# Side-chain swaps in a nanobody against a cyanovirin-N domain

The target was a bacterial cyanovirin-N domain-containing protein, possibly a single domain of a longer chain. The modelled site lay across its β-strands, on a surface that mixed aromatic and aliphatic side chains with polar ones.

Target sequence: MSTFIPGGSYAKTSKGIKSTLFCQSKKRNQTSIPAELDLTTLSQANVENLDGYLVNQPGSAAPKGYVPGGSYAITSTGEVVILSAQCQKKDQSWQYSTLDITHLASGKTLSNIDGVLTVD

Starting nanobody: QVQLVESGGGLVQAGGSLRLSCAASGFTLSNYNAAWFRRAPGKEREFVAAIVRGIGLPFYTDSVKGRFTISRDHAKNTVSLQMNSLRPEDTAVYYCATGKSLKDWIYWGQGTRVTVSA

Modelled complex:
């Protein structure tokens, strides 16, 4: 499917599926700020830290699982990747659900269990 | 309609503690990223702490890490900043802010003053 979106049956009953990198990135003035980058539609990534803000640049840097590669890693800490979606519950209502996929192994799939994103 | 109101500021001796609170009205706070910023006399406003909507992932500026804790109370629709081991350099007006992006903070409170005496 997408490089930064895990596969699995959850996709059949979920909408607004989004993968987001979060980290703390150092600005030029040496202070750190929280930073995010939407990975949802990326087929490849080469992420740079520009004064505390993450930017995807041309090219491809080797990812570590769902964590994108790039020079940002030199000046950033606490990288986590969060999958989020609106997942349909058994009663057909919708529930916002998130899952930390930072360390999710390649090939693991996810299910939607009554509105909750779950590793299979 | 949207309103953020900070409270809990005051005067405290170095080494002391204060707890700031930010009450949100007109929206459900946990659906937004929330943050505390501060502005010391003669300085620009700076990031202190943030909590990401949904998962509640916290972030802290380096100078407060280990001393300050950001949290939210879903039932009270508040975000709080517990400030321990306060130092004179923590003296500032503290602002609560919310937004849907960590880049763009849309709603701001009026601020609450914190003074840390030596």
């Amino acid at each position: 499917m997408s490089t930064f979106i895990p596969g699995g049956s959850y996709a059949k009953t979920s909408k607004g599926i989004k993968s987001t990198l979060f980290c703390q990135s150092k600005k030029r003035n040496q202070t750190s700020i929280p930073a995010e980058l939407d990975l949802t539609t990326l087929s490849q990534a080469n992420v740079e830290n520009l004064d505390g803000y993450l930017v995807n640049q041309p090219g491809s840097a080797a990812p570590k699982g769902y964590v994108p590669g790039g020079s940002y890693a030199i000046t950033s800490t606490g990288e986590v990747v969060i999958l989020s979606a609106q997942c349909q519950k058994k009663d057909q209502s919708w529930q916002y659900s998130t899952l930390d996929i930072t360390h999710l192994a390649s090939g693991k799939t996810l299910s939607n269990i009554d509105g909750v994103l779950t590793v299979d | 309609q949207v309103q953020l109101v900070e409270s809990g500021g005051g005067l405290v001796q170095a080494g002391g503690s204060l707890r700031l609170s930010c009450a949100a009205s007109g929206f459900t706070l946990s659906n937004y990223n929330a943050a505390w910023f501060r502005r010391a006399p003669g300085k620009e406003r700076e990031f202190v702490a943030a909590i990401v909507r949904g998962i509640g992932l916290p972030f802290y500026t380096d100078s407060v890490k280990g001393r300050f804790t950001i949290s939210r109370d879903h039932a009270k629709n508040t975000v709080s900043l517990q400030m321990n081991s306060l130092r004179p350099e923590d003296t500032a007006v503290y602002y609560c802010a919310t937004g849907k992006s960590l880049k763009d903070w849309i709603y701001w409170g009026q601020g609450t003053r914190v003074t840390v005496s030596a």

Residues are numbered sequentially along each chain, without an antibody numbering scheme. All structures were predicted, and all binding outcomes were computed from their interfaces rather than measured.

In the starting model, binder CDR2 residues V52, I55, L57 and F59 covered target F22, C23, Q24, P34, V80 and I82. From CDR3, L102 lay against target F22, P34 and E36, and K103 met target Y53. Framework F47 touched target I33 and P34, while binder Y60 formed a backbone hydrogen bond with target Q24.

## N31R

The first design, N31R in CDR1, was a better predicted binder than the start and became the running best. Neither asparagine nor arginine held a steady contact with the target. The swap added length and a positive charge, but the contacts did not explain the gain.

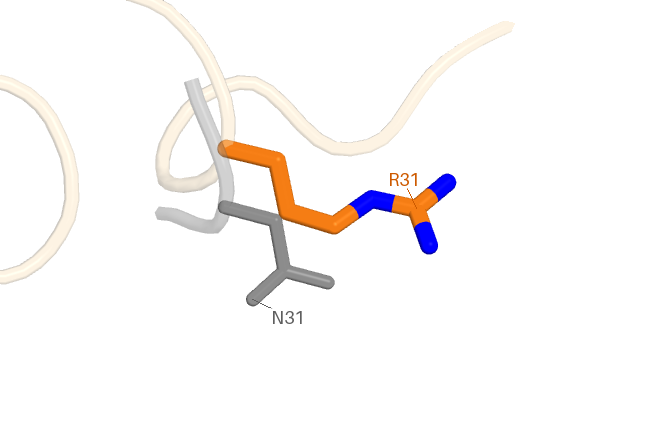
The N31R swap, with no target residue near enough to draw; close-ups show the old side chain in gray, the new one in orange and target residues in blue. Dashes in these pictures mark polar contacts in a single prediction; a bond that most other predictions lack is treated as absent in the text.

## G54Y

Swapping G54 in CDR2 for tyrosine left predicted binding about the same, so glycine stayed. The new ring rested against target Y96, whereas glycine had made no lasting contact. An added aromatic contact was therefore not sufficient to improve this design.

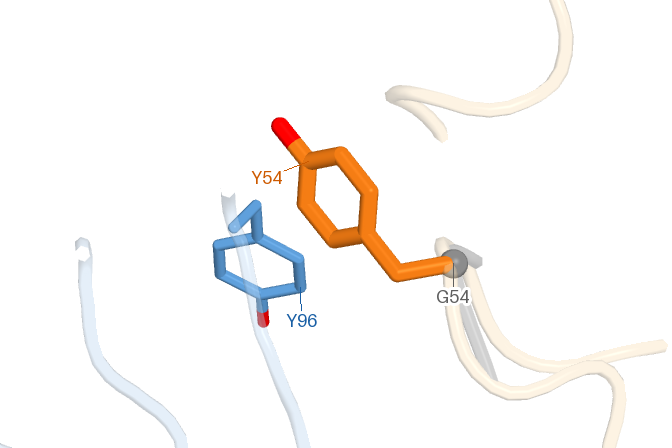
G54Y beside target Y96.

## L102V

L102V in CDR3 was predicted to impair binding and was dropped. Valine kept the contacts with target P34, A35 and E36, including the backbone hydrogen bond to E36, but no longer reached target F22. Binder I55 also lost touch with target F22 and T98. The shorter side chain probably left a hydrophobic patch less well covered.

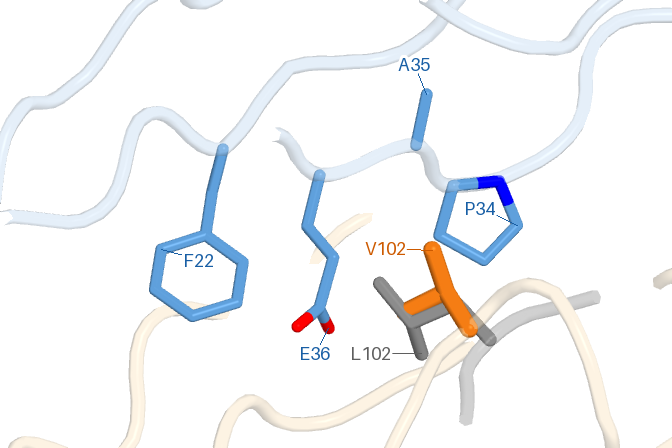
L102V with target F22, P34, A35 and E36.

## I55Y, F59V and S101I

Combining I55Y and F59V in CDR2 with S101I in CDR3 produced a large predicted loss, and none was kept. Beforehand, I55 had touched target F22, I82 and T98, F59 had covered target F22, C23, Q24 and P34, and S101 had grazed target E36.

The variant could not be placed reliably on the target, so its contacts were unknown. Crowding at position 55 and lost aromatic surface at 59 were both plausible causes, but no swap could be singled out.

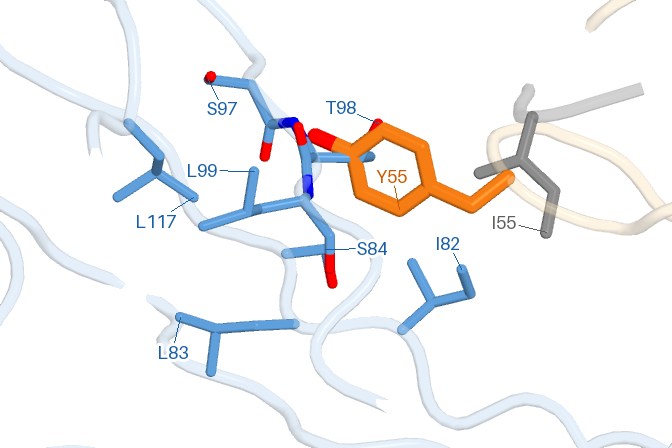
I55Y, with the variant laid onto the earlier design's pose, among target residues including I82, S97 and T98.

## K103I

The design carrying K103I in CDR3 was expected to be a weaker binder, and lysine was retained. Both side chains contacted target Y53, but with isoleucine, binder I55 and L57 lost their contacts with target F22. The cost may thus have arisen indirectly, through a shift in how CDR2 sat.

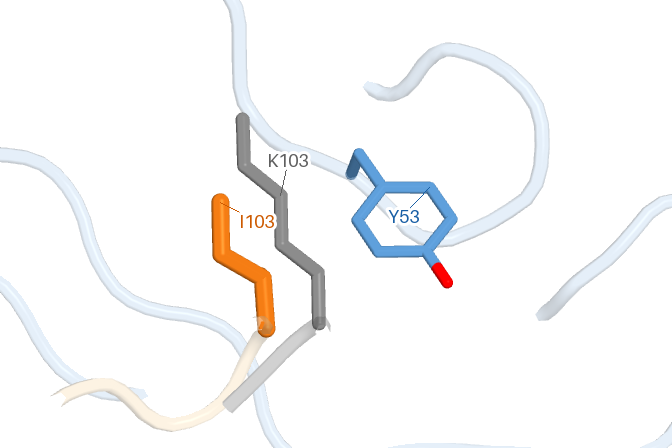
K103I next to target Y53.

## N33R, R53V and L102F

Together, N33R in CDR1, R53V in CDR2 and L102F in CDR3 gave a large predicted gain, and all three entered the running best. Where N33 had only brushed target E36, R33 formed a salt bridge with it and also lay against target F22. Binder R53 had sat near the like charge of target K18, a probable repulsion that valine removed without making a steady contact of its own. F102 preserved leucine's contacts with target F22, P34, A35 and E36, and its backbone hydrogen bond.

Elsewhere, binder R31 gained a contact with target Y96, while binder I55 and F59 lost theirs with target F22. Better charge pairing and a broader nonpolar side chain could both have helped, but their shares were not separated.

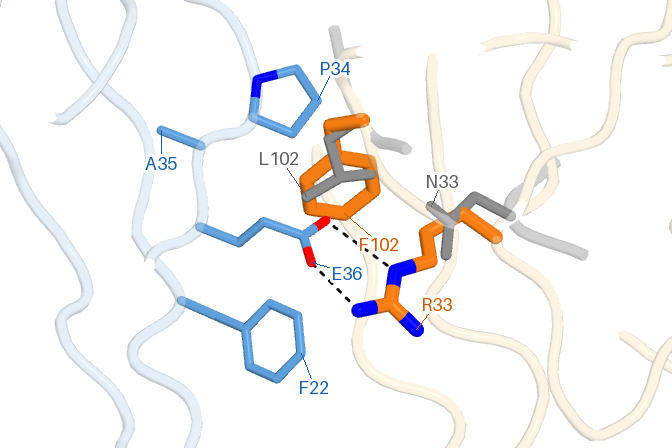
L102F and N33R with target F22, P34, A35 and E36.

## S101H

S101H in CDR3 made no clear difference to predicted binding and was not adopted. Histidine leaned on target E36, which serine had scarcely reached. The fuller contact may have added little because binder R33 and F102 already engaged that glutamate.

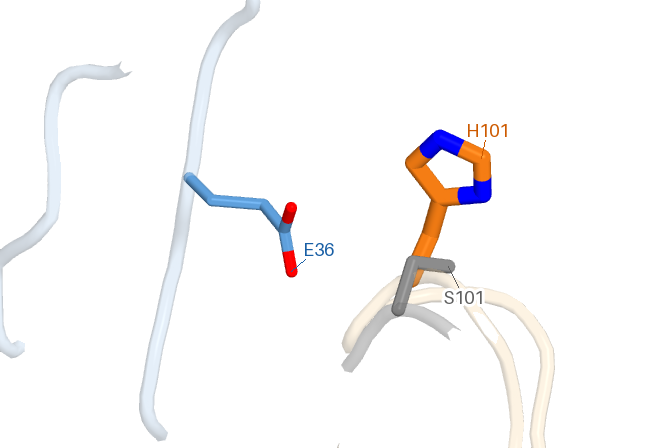
S101H beside target E36.

## G54Y in the R33, V53, F102 background

On the updated running best, G54Y was predicted to improve binding and was carried forward. Glycine again had no stable contact, but tyrosine now lay against both Y96 and T98 of the target and hydrogen-bonded to the Y96 backbone.

The same swap had earlier been neutral, touching Y96 alone. The intervening swaps, one of them at neighbouring position 53, presumably allowed the ring to settle more usefully.

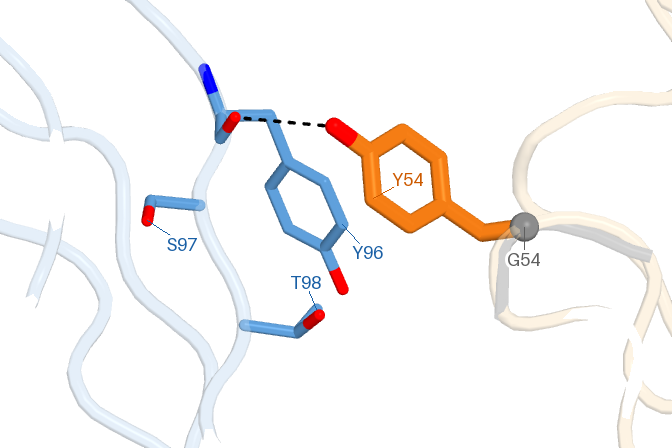
G54Y with target Y96, S97 and T98.

## Y54N

Y54N yielded a poorer predicted binder, so tyrosine remained. Asparagine still touched target Y96 but lost the hydrogen bond to its backbone and the contact with target T98. Although an amide can form hydrogen bonds, it appeared to lack the reach and surface needed here.

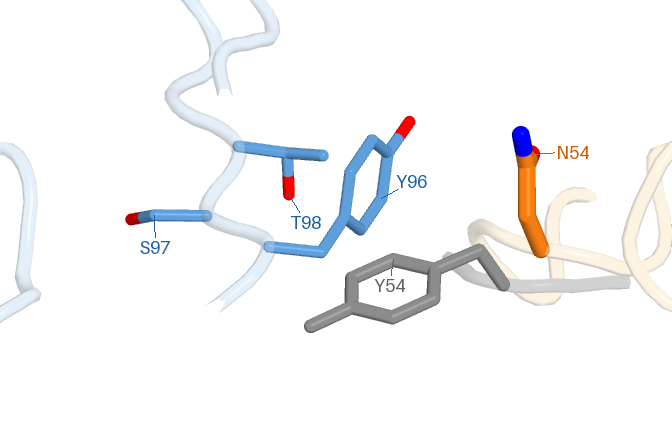
Y54N with target Y96, S97 and T98.

## F102W

The F102W design was inferior by the score and was set aside. Tryptophan contacted the same target residues as phenylalanine and still made a hydrogen bond to target E36. However, binder R33 lost its contact with target F22, and binder F47 its contact with target I33. The bulkier indole may have displaced neighbouring parts of the interface.

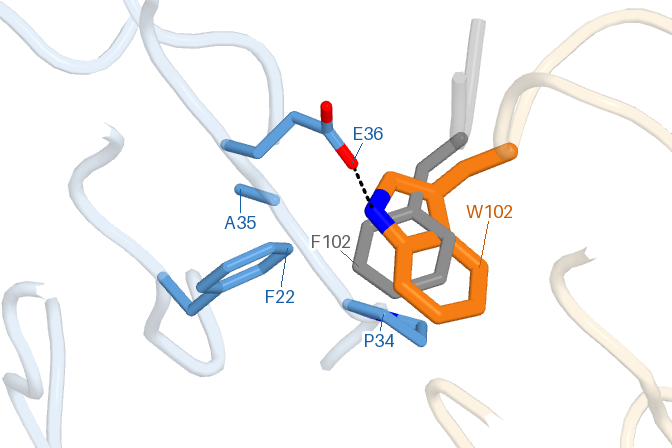
F102W against target F22, P34, A35 and E36.

## R31S, R33L and F102P

With R31S, R33L and F102P together, the nanobody was expected to be a far weaker binder, and the running best stood. S31 gave up the contact with target Y96. L33 could not form the salt bridge to target E36 and only skimmed target F22. P102 stayed against target P34, A35 and E36 but lost F22 and the backbone hydrogen bond, consistent with proline's lack of an amide hydrogen.

A new contact between binder L57 and target V80 did not compensate. Any of the three swaps could have contributed to the loss.

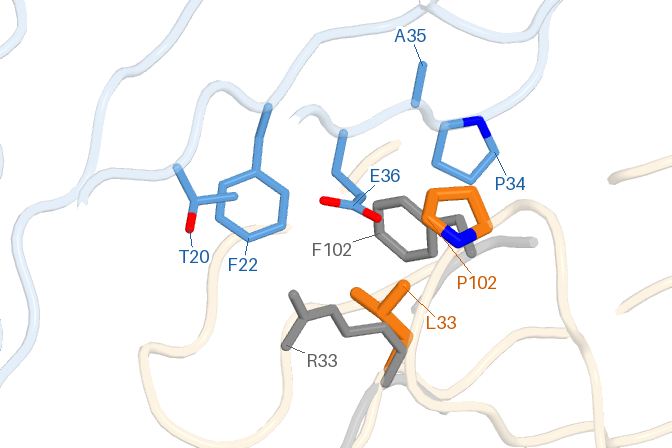
F102P and R33L with target T20, F22, P34, A35 and E36.

## K103V

Predicted binding was essentially unchanged by K103V, and lysine stayed. Valine maintained the contact with target Y53, suggesting that a positive charge was not essential here. Unlike the earlier isoleucine, it cost no contacts elsewhere, although the two were tested in different backgrounds.

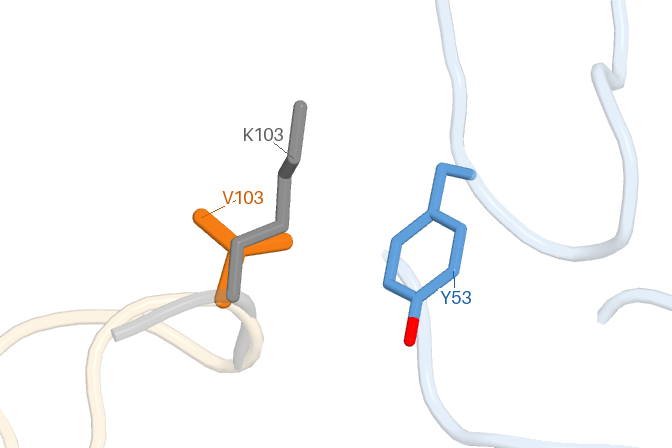
K103V next to target Y53.

## A50I

A50I in CDR2 brought a predicted loss and was discarded. Alanine and isoleucine both touched target P34, so the contacts did not account for the result. One possibility was that the space beside this proline suited a methyl group better than a larger, branched side chain.

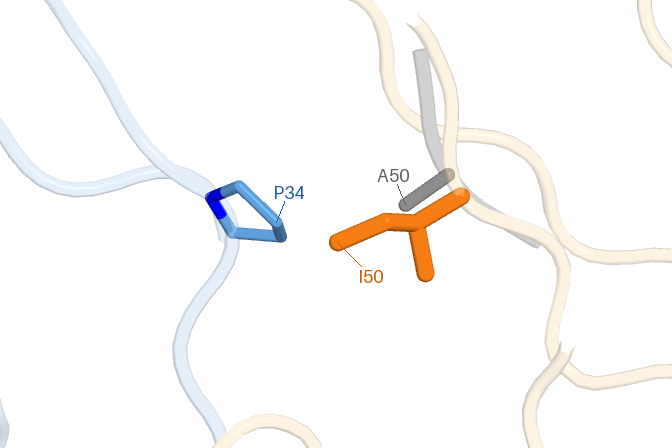
A50I beside target P34.

## F102Y

Replacing F102 with tyrosine was predicted to impair binding, and phenylalanine was kept. The contacts with target F22, P34, A35 and E36 persisted, as did the backbone hydrogen bond, and binder L57 gained a contact with target V80. Nothing there explained the loss, though placing a hydroxyl in a largely nonpolar patch may have carried a desolvation cost.

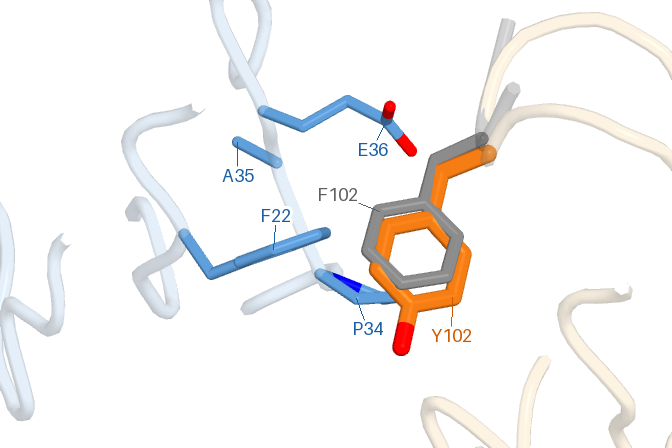
F102Y against target F22, P34, A35 and E36.

## S101G

S101G was about level with the running best by the score and was not taken forward. Glycine, like serine, made only marginal contact with target E36. Together with the histidine result, this suggested that the side chain at 101 contributed little.

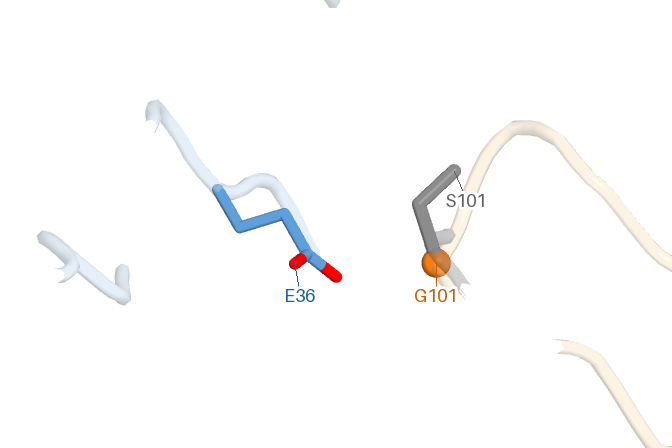
S101G near target E36.

## R31S, V52L and S101F

The combination of R31S, V52L and S101F was a poorer predicted binder and was rejected. S31 lost the contact with target Y96, L52 touched target F22 as valine had, and F101 remained at the fringe of target E36. Binder F59 gained a contact with target F22 while binder R33 lost one. Either the missing R31 contact or the rearrangement around F22 could have been responsible.

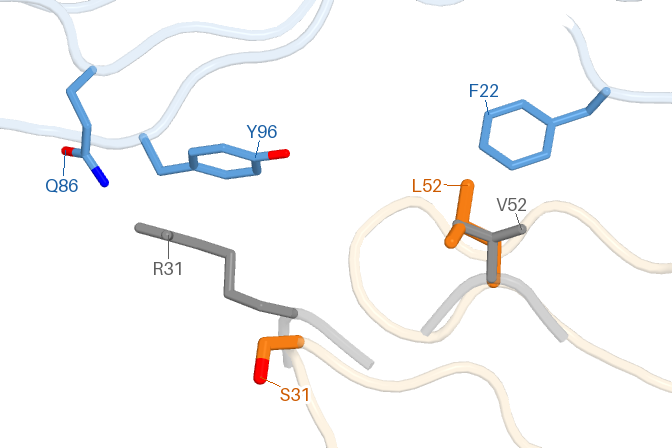
V52L and R31S with target F22, Q86 and Y96.

## F59Y

F59Y in CDR2 gave neither a clear predicted gain nor a loss, leaving phenylalanine in place. Both rings covered target C23, Q24 and P34. In contrast to position 102, this position tolerated a hydroxyl, perhaps because it could remain exposed to water.

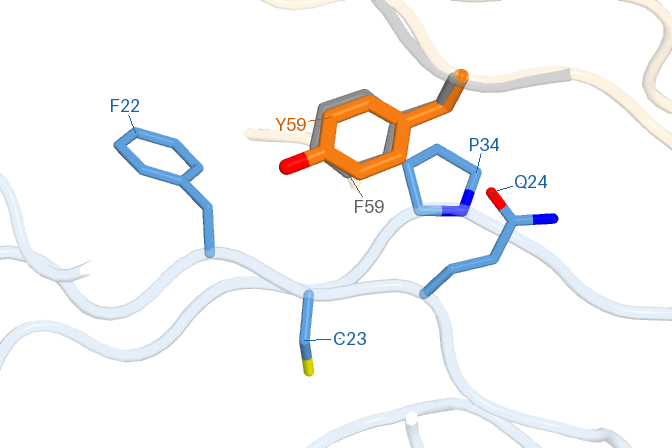
F59Y with target F22, C23, Q24 and P34.

## R33Y

The R33Y design was expected to be a weaker binder, so arginine was retained. Tyrosine kept the contact with target F22 and both touched and hydrogen-bonded to target E36, but the salt bridge was gone. This single swap suggested that a neutral hydrogen bond was an incomplete substitute for a positive charge opposite the glutamate.

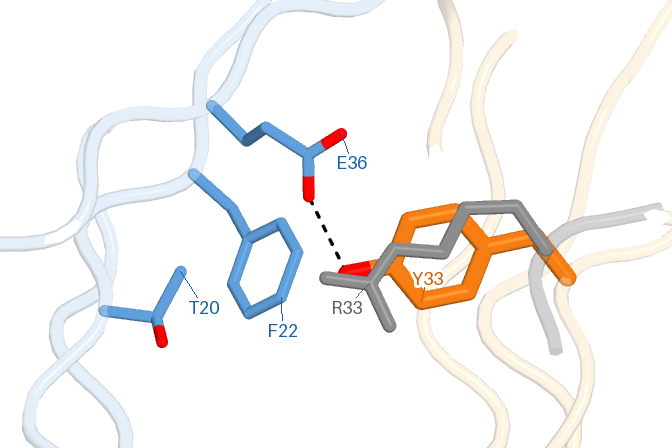
R33Y with target T20, F22 and E36.

## The final design and what the predictions favor

The best design overall carried N31R, N33R, R53V, G54Y and L102F. It was expected to be a far stronger binder than the start, and its interface was predicted with confidence.

Final nanobody: QVQLVESGGGLVQAGGSLRLSCAASGFTLSRYRAAWFRRAPGKEREFVAAIVVYIGLPFYTDSVKGRFTISRDHAKNTVSLQMNSLRPEDTAVYYCATGKSFKDWIYWGQGTRVTVSA

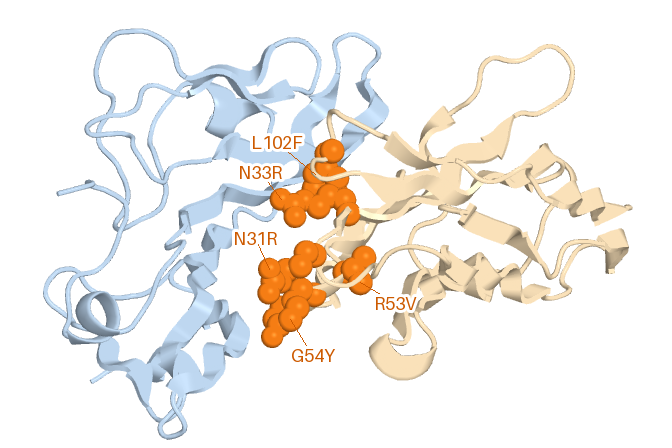
The whole final complex, with the target in pale blue, the binder in pale orange and the side chains that differ from the start as orange spheres.

The predictions favor a binder that covers target F22 and P34 with nonpolar side chains and pairs a positive charge with target E36. At binder position 33, arginine supplied both the salt bridge and contact with F22. At 102, they favor a hydrophobic residue that reaches F22 and keeps the backbone hydrogen bond: phenylalanine outperformed tryptophan and tyrosine, and leucine outperformed valine. Tyrosine at 54 helped when it reached target T98 and the Y96 backbone. Arginine at 31 was also favored, and a neutral residue at 53 may avoid repulsion from target K18, although that swap was never tested alone.

Binder F47, A50, V52, I55, L57, F59, Y60 and K103 made up the remaining interface. Tyrosine at 59, histidine or glycine at 101 and valine at 103 were tolerated without benefit. The predictions argue against isoleucine at 50 or 103, asparagine at 54 and loss of the charge at 33. The largest predicted losses came from combined swaps that included both 55 and 59, or that removed both R33 and F102, so the models favor keeping those residues in place.